Designing a minibinder against a MarR family protein

The target is a MarR family protein from Actinomycetes, possibly a single domain of it. Its sequence is: MIAFGTQLVGRTEKALNALLLQELAGTGLDEHRWIALTLTTAGGDDVTGRIARALRVDRATATARLAELAASGLVRIDGPEMVATPRGVALRDRIVAAIGRITADLWGDLPADDLAVAGDVLRTVLSRAEVALAAR

The site combines an alanine-rich stretch of helix with a neighboring strand and its loops, and has arginines at its edges. The binder is an 85-residue helical minibinder that starts as: GRRRRDSDDDDDDDEALIESMIILAAAFRSLMKNGASEEEISAFIDSMESVNERVERSGSISPDLRAAFAIFYIIANLFLFRLSS

A model of the two together, with the target as the first chain:
């Protein structure tokens, strides 16, 4: 039995991330290209810059991810914009549906009050950790 | 104001166009390396033509870059024609 603490939280996050990566592996996308596809589908100004910020990489690296998606027919260039193709939107939607099934299986039947308490605890700890990191 | 769309903002437009060229060239290289489906080729052609239209409209890109893109455009079309045959 693992008590609440950094070990329990860390092992939980690693397990959840492994499940996400398994779903992505079936699609041919890694996490970085998944994020790039999602942001391109959402649209808006300067998609390249938003990808760079989300991934914490330089613009050249974000450009490389977009080129990989373009070569796969998932995004394309339309005037000054990057846009998702219909195939890219369909893939994004399929992955979103798969994530929804995973989360329903993992905690969809847990009591809502228990999930709310767990969420409140994790939000508090996260906020305090972020403050501690900024004070360094 | 109406100062947008004038050539006075060419640096931002040129940077975006150059970035599009880089994306296009890297995508083409990936298609050559890995093979390509009809859907991948169709999406690439749409991107290539979109960039080509911007290059043709640009008054501010260097002659060397324009010439390099023209050569890329010809080579890419020849290669993609062979794949579609």
């Amino acid at each position: 039995m693992i008590a609440f603490g950094t070990q329990l939280v860390g092992r939980t996050e690693k397990a959840l991330n492994a499940l996400l990566l398994q779903e992505l592996a079936g699609t041919g996308l890694d996490e970085h290209r998944w994020i790039a596809l999602t942001l391109t589908t959402a649209g808006g100004d300067d998609v390249t810059g938003r990808i760079a910020r989300a991934l914490r990489v330089d613009r050249a690296t974000a450009t490389a991810r977009l080129a990989e998606l373009a070569a796969s027919g998932l995004v394309r260039i339309d005037g000054p914009e990057m846009v998702a193709t219909p195939r890219g939107v369909a893939l994004r939607d399929r992955i979103v549906a798969a994530i929804g099934r995973i989360t329903a299986d993992l905690w969809g039947d847990l009591p809502a009050d228990d999930l709310a308490v767990a969420g409140d605890v994790l939000r508090t700890v996260l906020s305090r950790a972020e403050v501690a990191l900024a004070a360094r | 104001g109406r100062r947008r769309r004038d050539s006075d903002d060419d640096d931002d437009d040129d940077e975006a166009l150059i970035e599009s060229m880089i994306i296009l060239a890297a995508a083409f290289r990936s298609l050559m390396k890995n093979g390509a489906s009809e859907e991948e080729i169709s999406a690439f052609i749409d991107s290539m033509e979109s960039v080509n239209e911007r290059v043709e409209r640009s008054g501010s890109i260097s002659p060397d870059l324009r010439a390099a893109f023209a050569i890329f455009y010809i080579i890419a079309n020849l290669f993609l024609f062979r794949l579609s045959s």

The binder's first helix lies against the target helix that carries Thr63, Ala67 and Ala71, while its second helix follows the target from Ser72 past Ile77 to Pro80. All structures and outcomes here are computed predictions, and none has been tested by experiment. Every replacement is in the binder, and each mutant is made from and compared with the current lead, the best design up to that point.

Problem: Val51, in the second helix, rests against target Ile77. What does Val51→Ile do?

Solution: Predicted affinity falls, and the starting design remains the current lead. The mutant cannot be placed on the target with confidence, so its contacts are unknown. There may be too little room beside target Ile77 for the extra carbon.

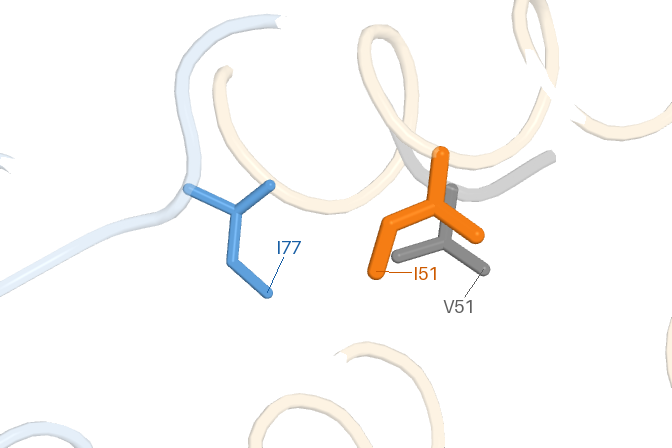
Val51→Ile beside target Ile77, with the old side chain in gray, the new one in orange and the target in blue. Here and below, any dashes link polar atoms that lie close in one sampled model; the text goes by what most predictions agree on, which may be fewer bonds.

Problem: Arg29, in the first helix, has no lasting contact with the target, and Ala43, in the second, touches target Gly73. How does Arg29→Asp/Ala43→Asn fare?

Solution: This mutant is more likely to bind, by the model, and becomes the current lead. Asn43 still touches target Gly73 and adds hydrogen bonds to the backbone of target Ala70 and Val75, while Asp29 stays out of the interface. An amide pairing with exposed backbone is a plausible cause, although neither replacement is tested alone.

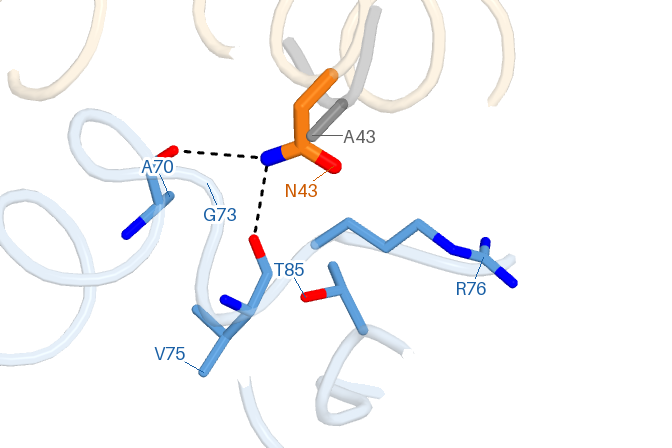
Ala43→Asn among target Ala70, Gly73, Val75, Arg76 and Thr85.

Problem: Ser20, in the first helix, touches target Ile77, and binder Asn43 bonds to the target backbone. What follows from Ser20→Ile/Asn43→Trp?

Solution: Predicted affinity decreases, so both replacements are dropped. No reliable complex emerges. Tryptophan is probably too bulky to reproduce the amide's hydrogen bonds, but Ile20 may also contribute.

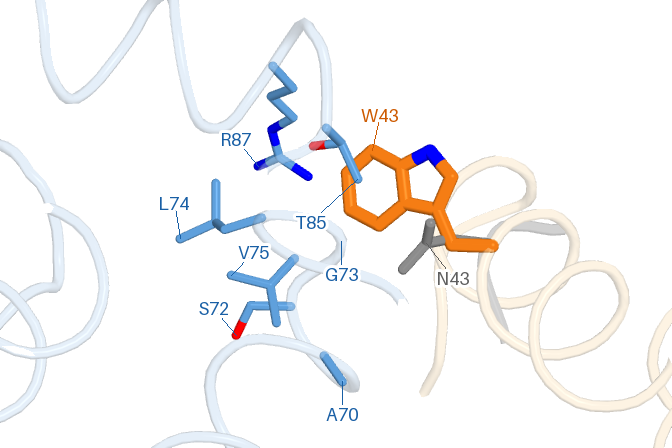
Asn43→Trp, overlaid on the earlier design's pose, near target Ala70, Gly73, Val75 and Thr85.

Problem: In the first helix, Leu24 contacts target Ile77 and Ala26 grazes target Ala67. In the second, Glu40 lies against target Ser72. What is the effect of Leu24→Lys/Ala26→Ser/Glu40→Arg?

Solution: Predicted affinity falls sharply, and the current lead stands. With no trustworthy placement, the cause can only be guessed: Lys24 would bring a charge against hydrophobic target Ile77, and Arg40 could repel target Arg87.

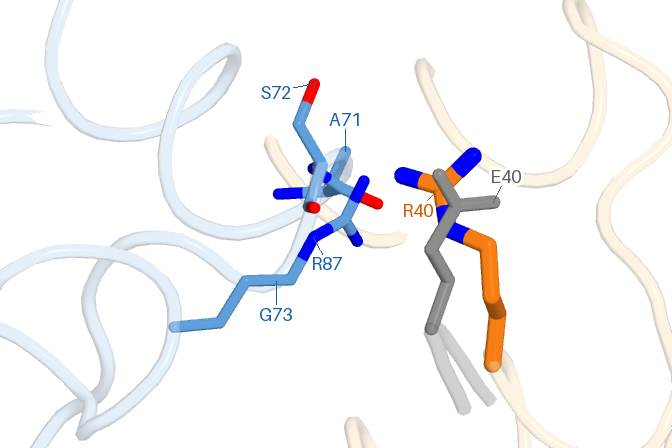
Glu40→Arg, overlaid on the earlier design's pose, near target Ala71, Ser72, Gly73 and Arg87.

Problem: Ser30, in the first helix, only brushes target Ala71. What happens with Ser30→Ile?

Solution: Predicted affinity rises greatly, and Ile30 joins the current lead. It sits against target Glu68 and Ala71. The branched hydrocarbon likely covers helix surface that serine is too short and polar to bury, and the small target alanine allows a close approach.

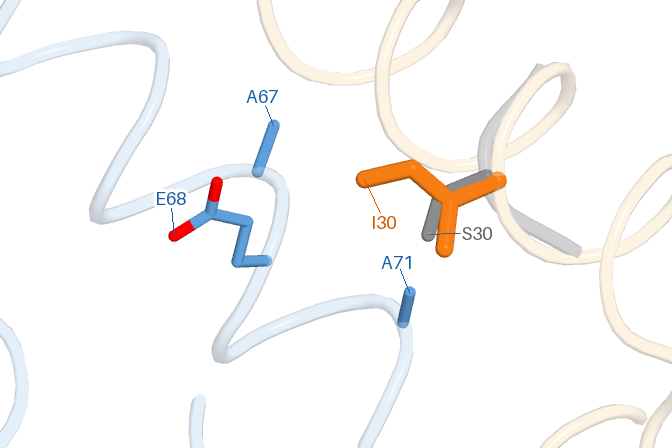
Ser30→Ile facing target Ala67, Glu68 and Ala71.

Problem: Ser50, in the second helix, hydrogen-bonds to the backbone of target Gly79. How does Ser50→Thr compare?

Solution: The replacement is expected to reduce affinity and is not kept. Thr50 touches target Ile77, Asp78 and Gly79 but lacks the hydrogen bond, and binder Ile23 loses contact with target Ile77. In this design, the added methyl group may shift the fit.

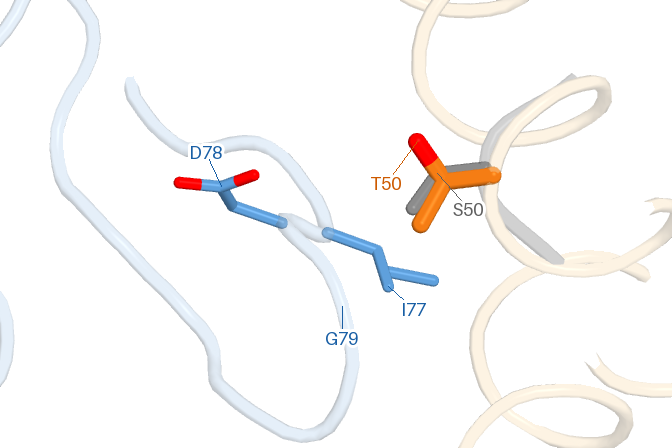
Ser50→Thr alongside target Ile77, Asp78 and Gly79.

Problem: In the first helix, Ile22 makes no consistent target contact and Leu31 touches target Ala71. Arg54, in the second, lies over target Gly79 and Pro80 and bonds to the glycine's backbone. What does Ile22→Gln/Leu31→Ile/Arg54→Trp do?

Solution: Predicted affinity increases, and all three replacements enter the current lead. Trp54 covers the same loop residues without the hydrogen bond, Ile31 still meets target Ala71, and Gln22 remains outside the interface. Binder Glu40 also gains a salt bridge to target Arg87. A flat aromatic ring often suits glycine and proline, which may explain the gain, but the credit cannot be assigned to one replacement.

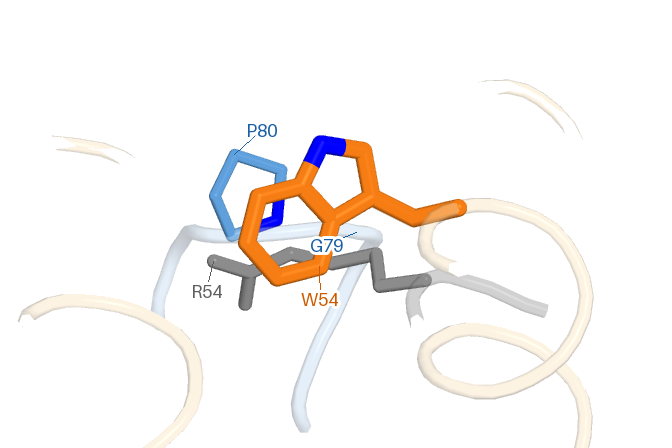
Arg54→Trp at target Gly79 and Pro80.

Problem: Ile74, in the third helix, has no regular partner on the target. What comes of Ile74→Asp?

Solution: Predicted affinity is about the same, and the current lead is retained. Asp74 finds no partner either, which probably explains why so large a chemical change matters so little.

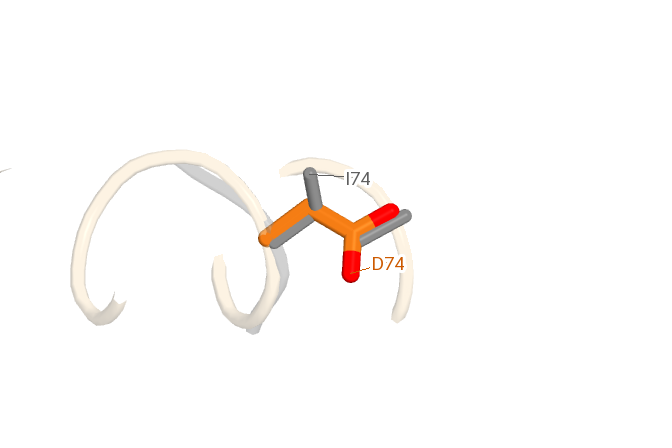
Ile74→Asp, with no target residue near enough to draw.

Problem: Met48, in the second helix, is outside the interface, while Ser50 now hydrogen-bonds to target Asp78 and the backbone of target Gly79. How does Met48→Leu/Ser50→Thr fare?

Solution: The mutant is about as likely to bind, by the model, and is not adopted. Leu48 makes no lasting contact. Thr50 bonds to the backbone of target Ile77 and Gly79 and touches target Asp78, apparently trading one polar arrangement for a comparable one.

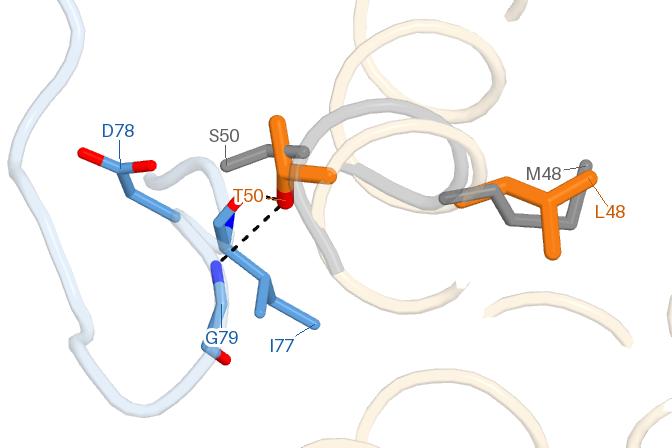
Met48→Leu/Ser50→Thr with target Ile77, Asp78 and Gly79.

Problem: Binder Ile30 lies against target Glu68 and Ala71, and binder Asn43 bonds to the backbone of target Ala70 and Val75. What is the result of Ile30→Arg/Asn43→Glu?

Solution: Predicted affinity decreases steeply, and the mutant is discarded. Arg30 keeps the same neighbors, whereas Glu43 touches target Gly73 and Thr85 without the backbone bonds. The salt bridge to target Arg87 passes from binder Glu40 to Glu39. A carboxylate cannot donate hydrogen bonds to backbone carbonyls, a likely cost, and losing the hydrophobic side chain at position 30 may add to it.

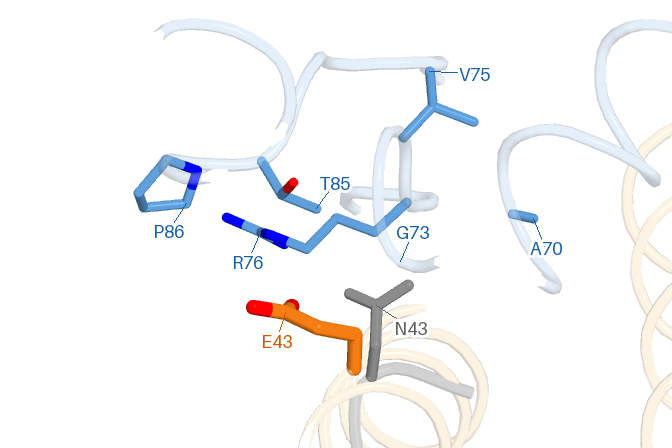
Asn43→Glu among target Ala70, Gly73, Val75 and Thr85.

Problem: Binder Ser20 sits against target Ile77. What does Ser20→Arg change?

Solution: Predicted affinity holds roughly level, so serine stays. Arg20 reaches target Ile77, Pro80 and Met82 and bonds to the proline's backbone. The added contacts bring no clear gain, perhaps because fixing a long, charged side chain in place has its own cost.

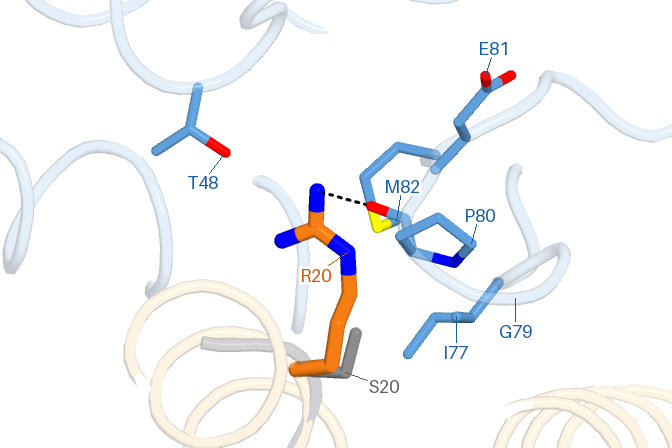
Ser20→Arg near target Thr48, Ile77, Pro80 and Met82.

Problem: Glu19, in the first helix, forms a salt bridge with target Arg59, hydrogen-bonds to target Thr48 and touches target Thr63. Binder Ile30 meets target Glu68 and Ala71. How does Glu19→Tyr/Ile30→Tyr compare?

Solution: By the model, this mutant is far less likely to bind, and the current lead is unchanged. Its position on the target is uncertain. Tyr19 has no charge to offer target Arg59, and either ring may be too large for its place.

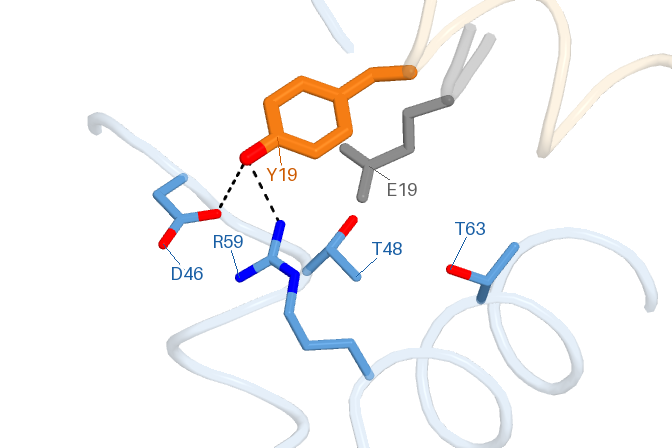
Glu19→Tyr with target Asp46, Thr48, Arg59 and Thr63.

Problem: Ser7, early in the first helix, has no persistent contact with the target. What happens with Ser7→Ala?

Solution: There is little change in predicted affinity, and the replacement is not carried forward. Ala7 is presumably too far from the site to matter.

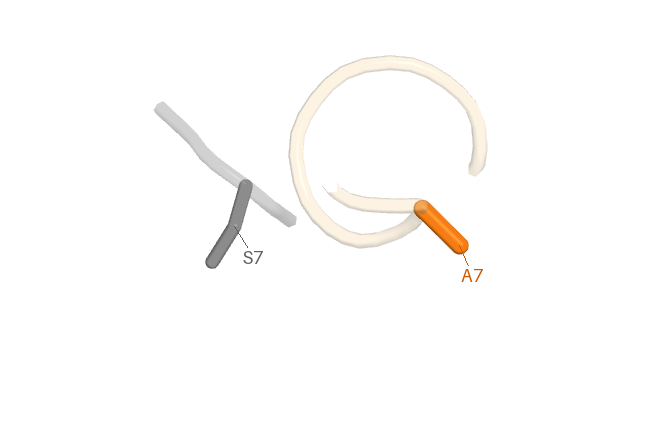
Ser7→Ala, with the old binder overlaid on the new pose and no target residue close enough to show.

Problem: Binder Ser20 touches target Ile77, and binder Asn43 bonds to the backbone on either side of target Gly73. What follows from Ser20→Gly/Asn43→Lys?

Solution: The pair is expected to reduce affinity greatly and is dropped. Gly20 hardly reaches target Ile77, and Lys43 lies against target Gly73 and Thr85 with no backbone bonds, while binder Ala16 gains contact with target Pro80. Lysine can donate hydrogen bonds but is probably too long to do so here. Glycine may also loosen the first helix.

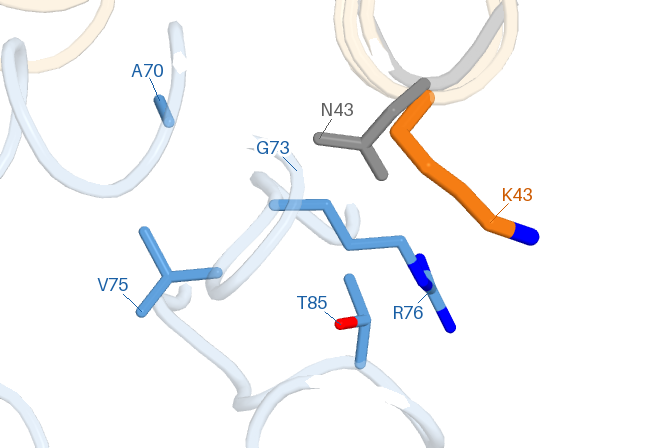
Asn43→Lys among target Ala70, Gly73, Val75, Arg76 and Thr85.

Problem: Binder Ser50 bonds to target Asp78 and Gly79. What does Ser50→Thr do alone, now that the current lead carries Gln22, Ile31 and Trp54?

Solution: Predicted affinity is essentially unchanged, and Ser50 remains. Thr50 again bonds to the backbone of target Ile77 and Gly79 and touches target Asp78. Threonine seems tolerated when it keeps a hold on the backbone, which it lacks in the earlier design, so one replacement can behave differently as its surroundings change.

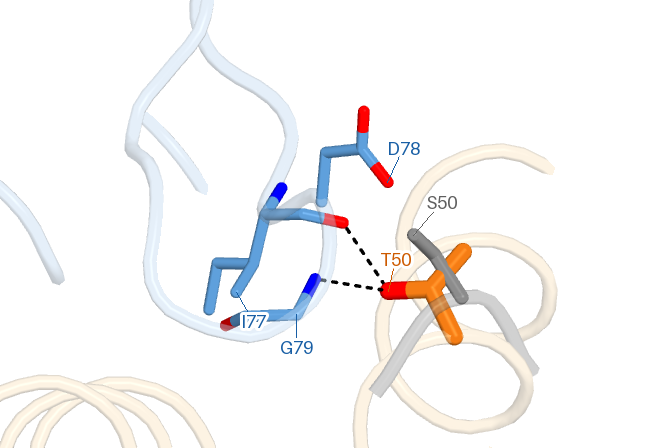
Ser50→Thr next to target Ile77, Asp78 and Gly79.

Problem: Ile71, in the binder's third helix, lies outside the interface. What is the effect of Ile71→Pro?

Solution: The mutant is about equally likely to bind, by the model, and the current lead stays. Pro71 also makes no stable target contact. Proline usually disrupts helices, so this result says little about whether the fold would tolerate it.

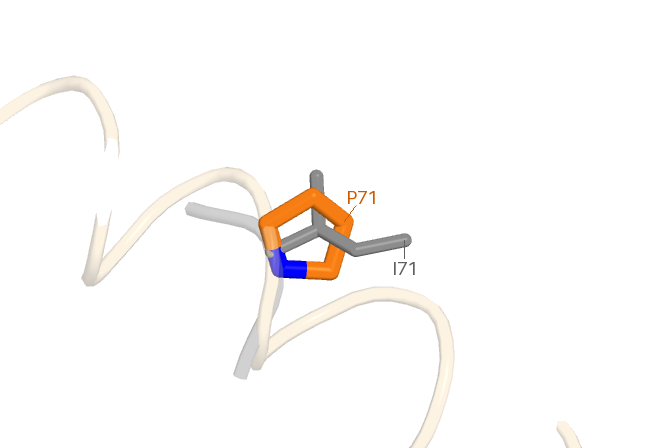
Ile71→Pro, with no target residue within drawing range.

Problem: Binder Glu19 pairs with target Arg59 and contacts target Thr48 and Thr63. How does Glu19→Leu fare?

Solution: Predicted affinity falls, so glutamate is kept. Leu19 only rests against target Thr48, with neither the salt bridge nor the hydrogen bond, and a new contact between binder Ala16 and target Pro80 does not compensate. This single replacement suggests that the carboxylate itself matters.

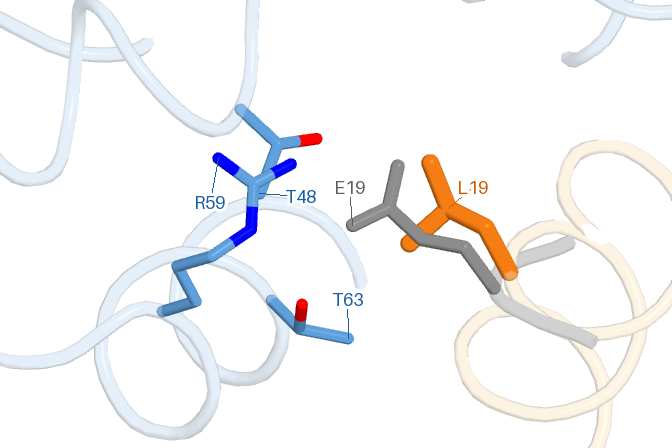
Glu19→Leu facing target Thr48, Arg59 and Thr63.

Problem: Asp64, in the third helix, makes no sustained contact with the target. What comes of Asp64→Ala?

Solution: Predicted affinity scarcely moves, and the current lead is retained. Ala64 is also clear of the target, so the lost charge probably plays little part at the interface.

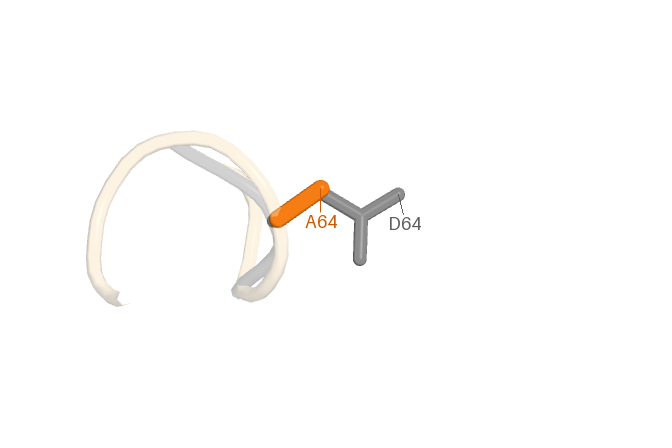
Asp64→Ala, with no target residue close enough to appear.

Problem: Binder Trp54 covers target Gly79 and Pro80. What does Trp54→Ile do?

Solution: Predicted affinity decreases, and tryptophan stays. Ile54 touches target Gly79 but misses Pro80, and binder Val51 loses target Ile77. Binder Ser20 gains a bond to the backbone of target Gly79, and binder Ile30 and Ser50 settle against target Ala67 and Asp78 respectively. These gains apparently cannot replace a broad ring over the loop.

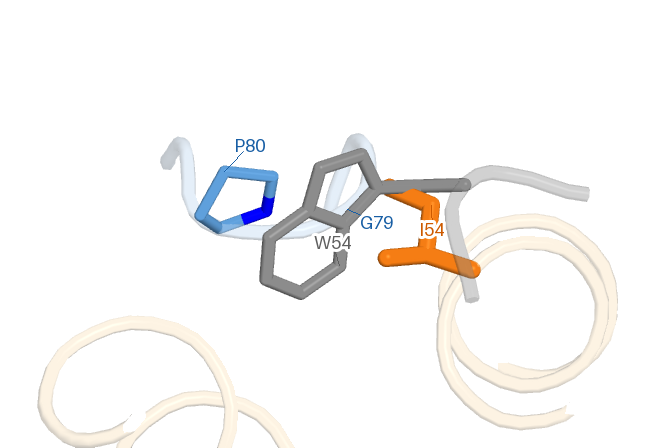
Trp54→Ile at target Gly79 and Pro80.

The best design overall carries Ile22→Gln/Arg29→Asp/Ser30→Ile/Leu31→Ile/Ala43→Asn/Arg54→Trp. It is far more likely to bind than the starting design, by the model, and its interface is predicted with confidence. Its sequence is: GRRRRDSDDDDDDDEALIESMQILAAAFDIIMKNGASEEEISNFIDSMESVNEWVERSGSISPDLRAAFAIFYIIANLFLFRLSS

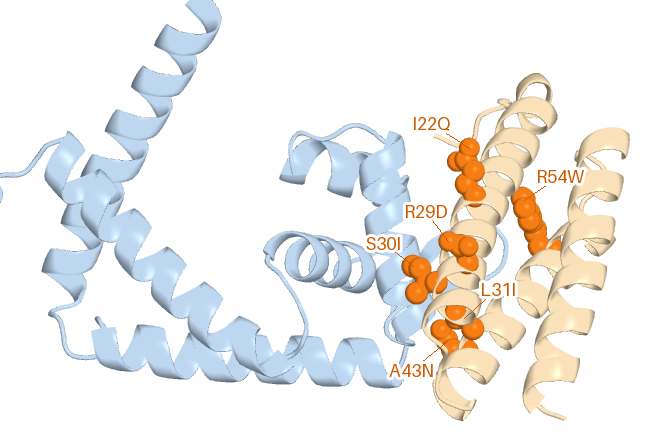
The whole final complex, with the target in pale blue, the binder in pale orange and the side chains that differ from the start as orange spheres.

On the binder's first helix, the predictions favor a hydrophobic face with an acidic residue at one end. Ile30, against target Glu68 and Ala71, gives the clearest gain from a single replacement. Binder Ile23, Leu24, Ala27 and Ile31 complete the face over the target helix and target Ile77, although none is tested alone. Binder Glu19 supplies the charge for target Arg59 and a hydrogen bond to target Thr48.

On the second helix, the predictions favor short polar side chains that bond to the target backbone: Asn43, Ser47 and Ser50, with threonine at position 50 acceptable in some settings. They also favor a compact Val51 against target Ile77 and an aromatic Trp54 over target Gly79 and Pro80, while binder Glu40 pairs with target Arg87.

The predictions argue against leucine at binder position 19 and isoleucine at 51 or 54. Less certainly, because these changes come in combinations, they argue against bulky or charged residues at 43, arginine or tyrosine at 30, and positive charges at 24 and 40. Extra contacts from arginine at 20, like the single replacements away from the interface, leave predicted affinity about where it is.